Engineer: The target is the Methanomicrobiales protein annotated as "integral membrane protein CcmA involved in cell shape determination-like protein", and the binder is a nanobody.

Target sequence: MKVYRHGDTYIAPNGSFFDGNVKIDGNFIVPAETHVWGNMVVAGCLELGPGSTVGGSIEAASIVIGHDARIKGPVRVSETATICDNACLHSIRAGGDITLRPGVRIGDVNSAETIFVYGKVTSERLFGRAVKVYGI

Starting nanobody: EVQLVESGGGLVQAGGSLRLSCAASGSILSLNVNRWYRQAPGKQRELVASINPSGRITYVDSVKGRFTISRDNAENTLYLQMNSLKPEDTAVYYCWDFSISSPQPGYWGQGTQVTVSS

How does it sit?

Analyst: All structures and binding effects here are inferred by computation, not observed. Numbering is sequential along each chain, without an antibody scheme.

In CDR3, the backbones of Ser99, Ser102 and Gln104 hydrogen-bond to target Arg93, on a strand, while Trp96, Phe98 and Ile100 pack nearby. CDR1's Val33 and Arg35, framework Tyr37, and CDR2's Asn52 and Arg56 meet target loops, including those carrying Ser78, Glu79 and Glu113. This is our first baseline.

Engineer: What does p.Arg35Val + p.Phe98Leu + p.Ser102Asn do?

Analyst: Arg35 hydrogen-bonds to the target backbone at Ser78 and Gly95 and forms a salt bridge with Glu113. Phe98 covers target Arg93, Ala94, Gly95 and Ala112, and Ser102 bonds to that arginine. The variant comes out far behind in the prediction, with no reliable placement. Lost charge pairing and aromatic packing are plausible, inseparable causes.

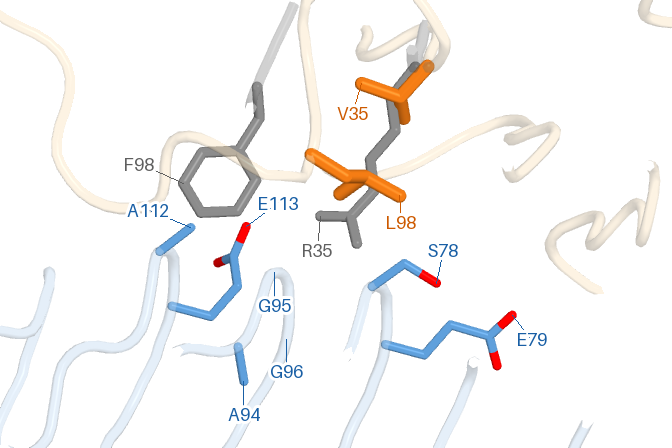
Mutations p.Phe98Leu + p.Arg35Val are overlaid on the baseline pose, old side chains gray and new ones orange, with target residues including Ser78, Gly95 and Glu113 in blue. These views use one predicted model apiece and draw its polar contacts as dashes; only those that persist from model to model count as bonds in the text.

Engineer: And p.Asn52Asp + p.Phe98Tyr + p.Ser99Asp?

Analyst: Asn52 hydrogen-bonds to target Ser78, while Phe98 and Ser99 meet the target strand at Arg93. The predicted effect is strongly negative. The pose becomes uncertain, so contacts cannot explain it, though burying new charges or a hydroxyl could be costly.

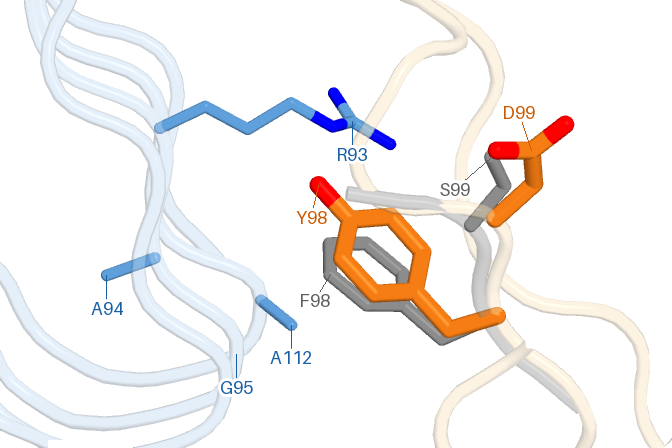
Mutations p.Phe98Tyr + p.Ser99Asp are overlaid on the baseline pose beside target Arg93, Ala94, Gly95 and Ala112.

Engineer: What about p.Ser99Tyr alone?

Analyst: Ser99 holds target Arg93 through its backbone. The calculation heavily disfavors tyrosine and finds no convincing arrangement. A backbone contact can still depend on its side chain, and serine may support the loop shape needed here.

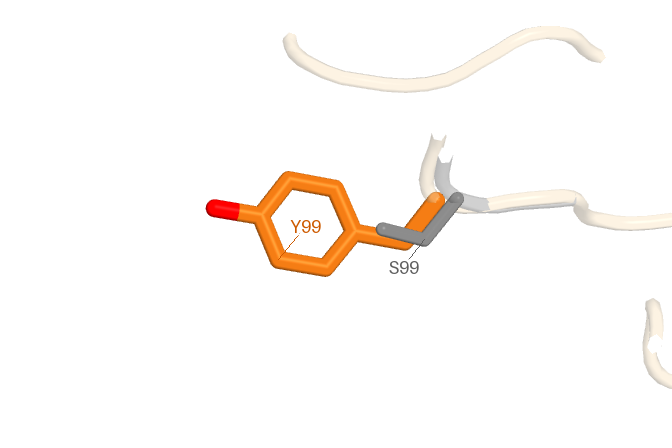
Mutation p.Ser99Tyr is shown with no target residue near enough to draw.

Engineer: How does p.Arg56Tyr + p.Phe98Ile + p.Ser99Ala fare?

Analyst: Arg56 rests on target Ala61 and pairs with Glu79, and the other two contact the target's Arg93 region. This combination underperforms badly in silico, leaving the binding mode unresolved. It removes a charge, a flat ring and the serine hydroxyl, any of which might matter.

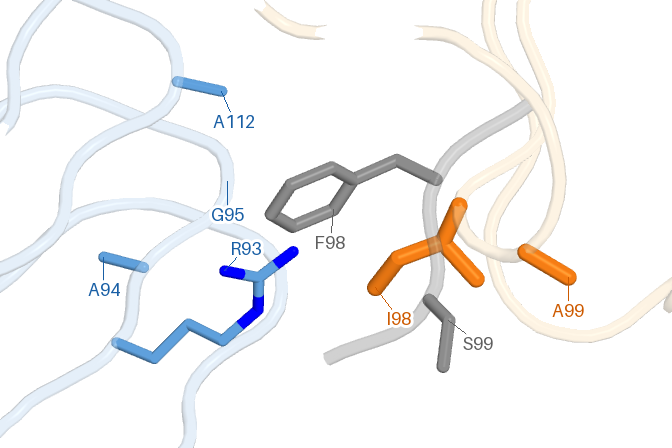
Mutations p.Phe98Ile + p.Ser99Ala are superimposed on the baseline pose near target Arg93, Ala94, Gly95 and Ala112.

Engineer: And p.Phe98Tyr + p.Ile100Phe + p.Ser101Thr, all in CDR3?

Analyst: Phe98 covers the patch around target Gly95, Ile100 lies against target Glu59, Arg76 and Ser78, and Ser101 grazes that arginine. The set is predicted to be severely damaging. No dependable pose emerges; perhaps the larger side chains crowd the interface.

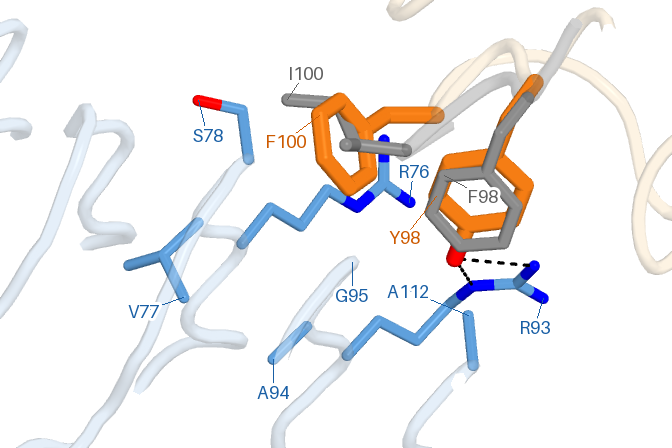
Mutations p.Ile100Phe + p.Phe98Tyr appear with target residues including Arg76, Ser78, Arg93 and Gly95.

Engineer: What happens with p.Ser99Arg?

Analyst: Again the original contact is a backbone bond to target Arg93. The variant comes out behind in the prediction. Arg99 loses the bond and only brushes that residue. Like-charge repulsion may contribute, but a disturbed loop shape would also fit the tyrosine result.

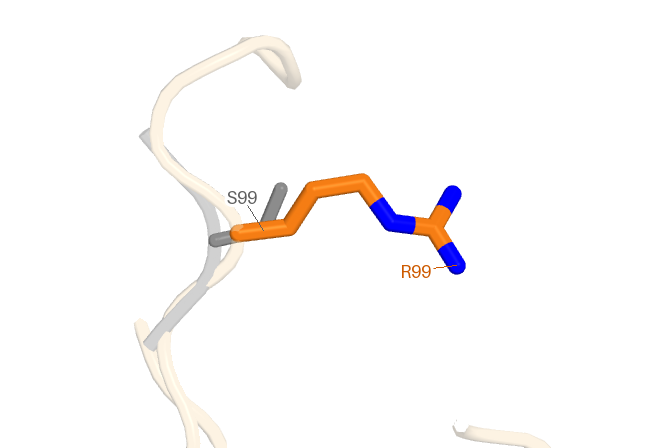
Mutation p.Ser99Arg is shown without target residues, none being within drawing range.

Engineer: And p.Ser101Tyr?

Analyst: Ser101 scarcely reaches target Arg76. Tyrosine is favored by the calculation and enters the baseline. It lies against target Glu59 and Arg76 and hydrogen-bonds to the glutamate. Its ring and far-reaching hydroxyl apparently outweigh the contacts that binder Asn52 and Ile100 lose with target Ser78.

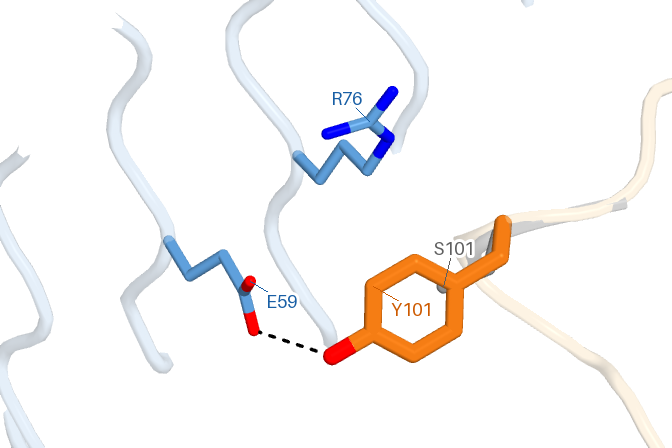
Mutation p.Ser101Tyr appears beside target Glu59 and Arg76.

Engineer: On that baseline, what does p.Arg35Lys + p.Arg56Lys do?

Analyst: Arg35 engages target Ser78, Gly95 and Glu113, and Arg56 pairs with target Glu79. The predicted effect is sharply negative, with no trustworthy pose. Both charges remain, so arginine's reach and multiple hydrogen-bond donors probably matter at one or both sites.

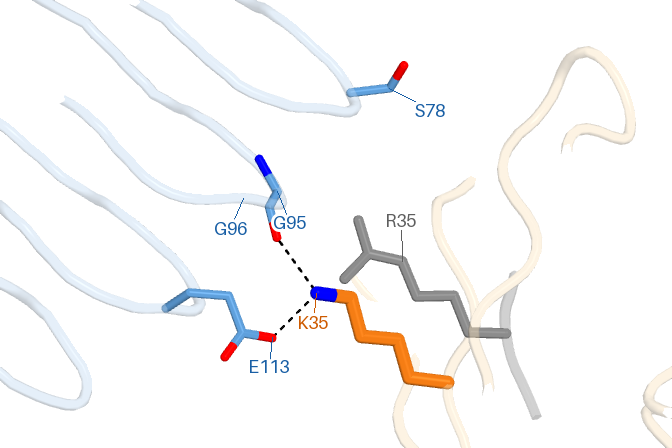
Mutation p.Arg35Lys is shown with target Ser78, Gly95, Gly96 and Glu113.

Engineer: How about p.Ile100Leu + p.Pro103Glu?

Analyst: Ile100 now leans on target Arg76, and Pro103's backbone bonds to target Arg93. The pair outperforms the baseline in silico, and both are kept. Leu100 spreads over target Arg76, Val77 and Ser78, adding a backbone bond to the arginine. Glu103 forms a salt bridge with target Arg125, though near the target's like-charged Asp108. Binder Asn52 switches its hydrogen bond from target Glu79 back to Ser78. Leucine's branching may fit this strand better, but neither mutation is isolated.

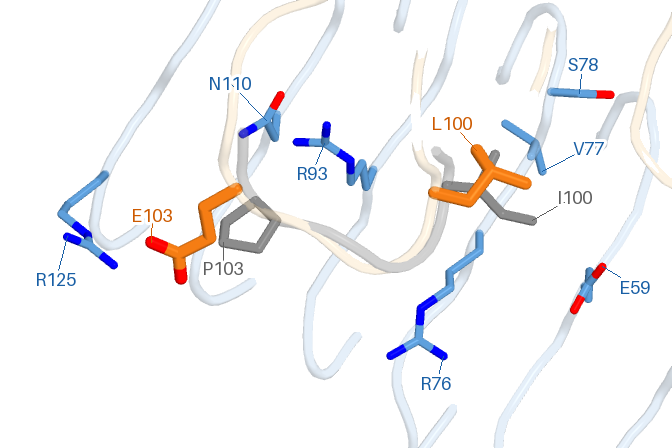
Mutations p.Ile100Leu + p.Pro103Glu appear with target residues including Arg76, Val77, Ser78 and Arg125.

Engineer: What comes of p.Leu31Arg + p.Arg56Trp + p.Thr58Lys?

Analyst: Leu31 in CDR1 has no stable contact. In CDR2, Arg56 meets target Ala61 and pairs with Glu79, which binder Thr58 skims. The trio is predicted to be advantageous and joins the baseline. Trp56 covers target Gly44, Ala61 and Glu79, and that glutamate gains a salt bridge from binder Arg35 and a hydrogen bond from binder Ser50. Arg31 still lacks a steady partner and Lys58 remains marginal. A broad ring over small loop residues is a likely explanation, though credit belongs to the set.

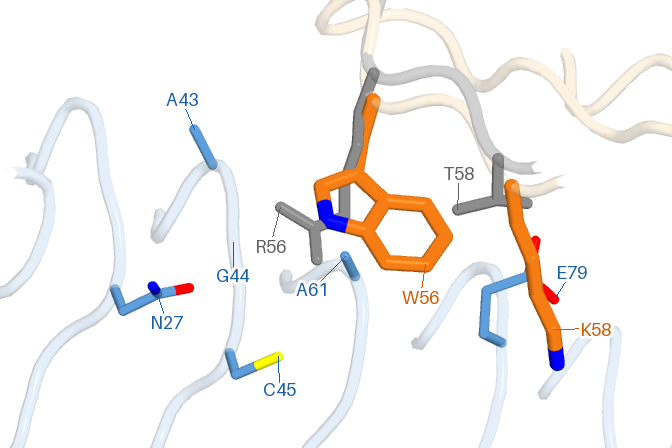
Mutations p.Arg56Trp + p.Thr58Lys are shown with target residues including Gly44, Ala61 and Glu79.

Engineer: And the round with p.Ser50Ala + p.Ser54Ile + p.Glu103Asp?

Analyst: In CDR2, Ser50 bonds to target Glu79 and Ser54 rests on target Ala43. Glu103 by now only grazes target Arg93 and Asn110. The calculation disfavors this variant. Ala50 cannot make the hydrogen bond, while Ile54 and Asp103 keep similar contacts, so the missing Ser50 hydroxyl is the main suspect.

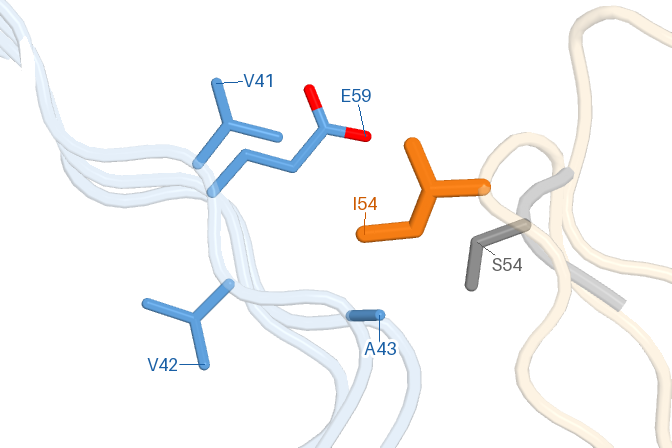
Mutation p.Ser54Ile appears near target Val41, Val42, Ala43 and Glu59.

Engineer: What about p.Gln104Glu + p.Gly106Asp?

Analyst: Gln104's backbone bonds to target Arg93, and Gly106, also in CDR3, has no lasting contact. The pair is predicted to be tolerated, about level with the baseline, and is not kept. Glu104 preserves the bond, while Asp106 touches target Ala112 and forms a salt bridge with target Arg129. The cost of stripping water from the charges may cancel that gain.

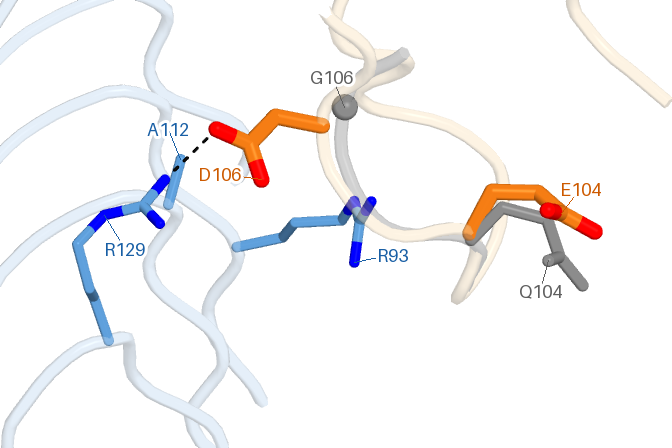
Mutations p.Gln104Glu + p.Gly106Asp are shown with target Arg93, Ala112 and Arg129.

Engineer: And p.Ser54Gly + p.Leu100Ala?

Analyst: Ser54 touches target Ala43, and Leu100 spans target Arg76 to Ser78. The variant falls far behind in the prediction and cannot be placed reliably. Both mutations trim packing surface, and glycine may also loosen CDR2.

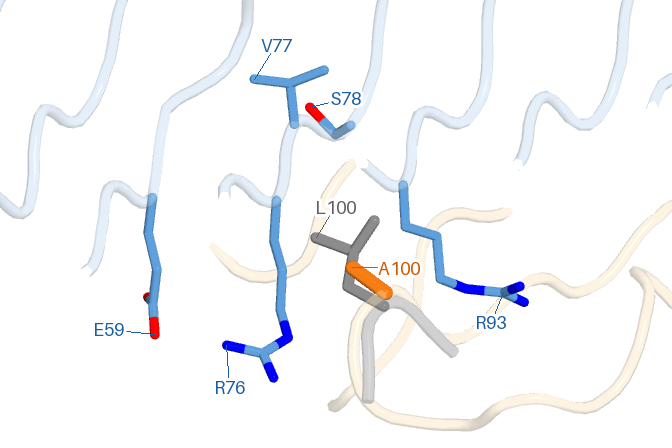
Mutation p.Leu100Ala appears with target residues including Arg76, Val77 and Ser78.

Engineer: At the same positions, what of p.Ser54Ile + p.Leu100Asp?

Analyst: The original partners are again target Ala43 and the Arg76 stretch. This pair is predicted to be very damaging, with no credible pose. Ile54 appears earlier in a variant that retains its pose, so suspicion falls on Asp100, which replaces hydrophobic bulk with a charge near target Glu59.

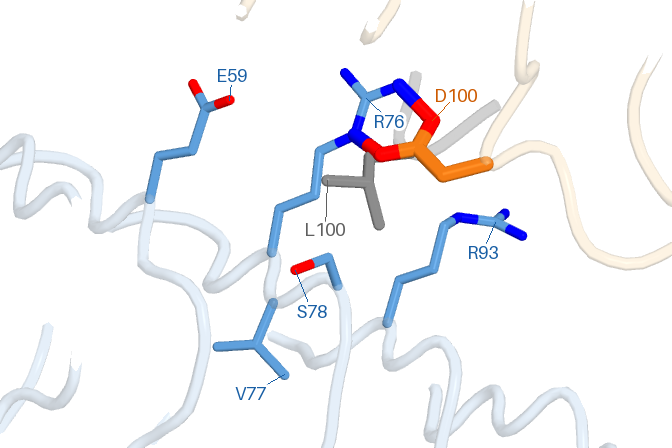
Mutation p.Leu100Asp is shown with target residues including Glu59, Arg76 and Val77.

Engineer: How does p.Ser30Gly + p.Gln104Glu + p.Gly106Asp compare?

Analyst: Ser30 in CDR1 and Gly106 lack steady partners, while Gln104 bonds to target Arg93. The predicted effect is roughly neutral, so the baseline stands. Glu104 and Asp106 repeat their earlier contacts, Gly30 adds none, and Leu100 loses its packing against target Val77. The added glycine seems to matter little.

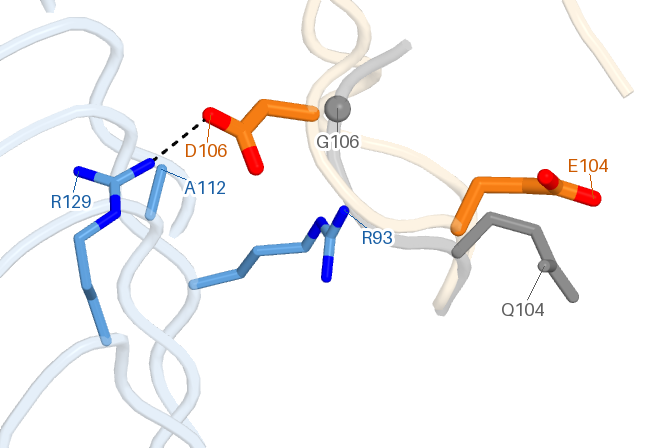
Mutations p.Gln104Glu + p.Gly106Asp appear beside target Arg93, Ala112 and Arg129.

Engineer: Which design is best overall?

Analyst: The one carrying p.Leu31Arg + p.Arg56Trp + p.Thr58Lys + p.Ile100Leu + p.Ser101Tyr + p.Pro103Glu. It comes out far ahead of the start in the prediction, with a confidently modelled interface.

Final sequence: EVQLVESGGGLVQAGGSLRLSCAASGSILSRNVNRWYRQAPGKQRELVASINPSGWIKYVDSVKGRFTISRDNAENTLYLQMNSLKPEDTAVYYCWDFSLYSEQPGYWGQGTQVTVSS

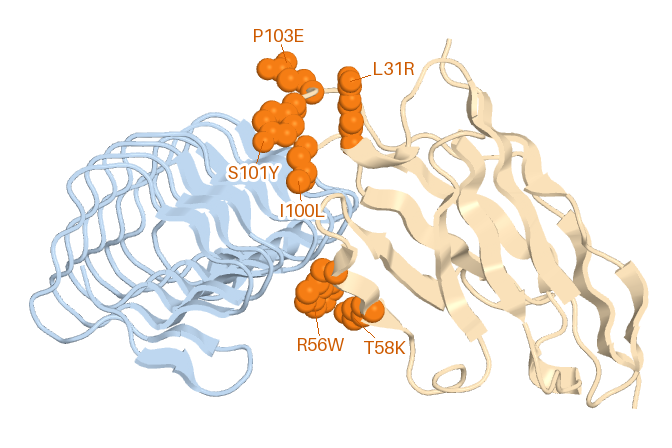
The whole final complex shows the target in pale blue, the binder in pale orange and the changed side chains as orange spheres.

Engineer: So what does this target want from a binder?

Analyst: The predictions favor a CDR3 that holds target Arg93 through backbone bonds from positions 99, 102 and 104, with serine at 99. They favor Trp96 and Phe98 over the target's Ala112 patch, hydrophobic leucine at 100 along target Arg76 to Ser78, and tyrosine at 101 reaching target Glu59, the only gain traced to a single mutation.

On the target's loops, they favor a broad aromatic at binder position 56 and hydrogen-bond donors around it: Arg35 and Ser50 for target Glu79, Asn52 for target Ser78, and Tyr37 for target Glu113.

They argue against bulky residues at binder position 99. From combined mutations only, they also caution against replacing Arg35, Ser50 or Phe98, or making position 100 tiny or acidic. An extra salt bridge from position 106 brings no clear predicted benefit in the combinations tried.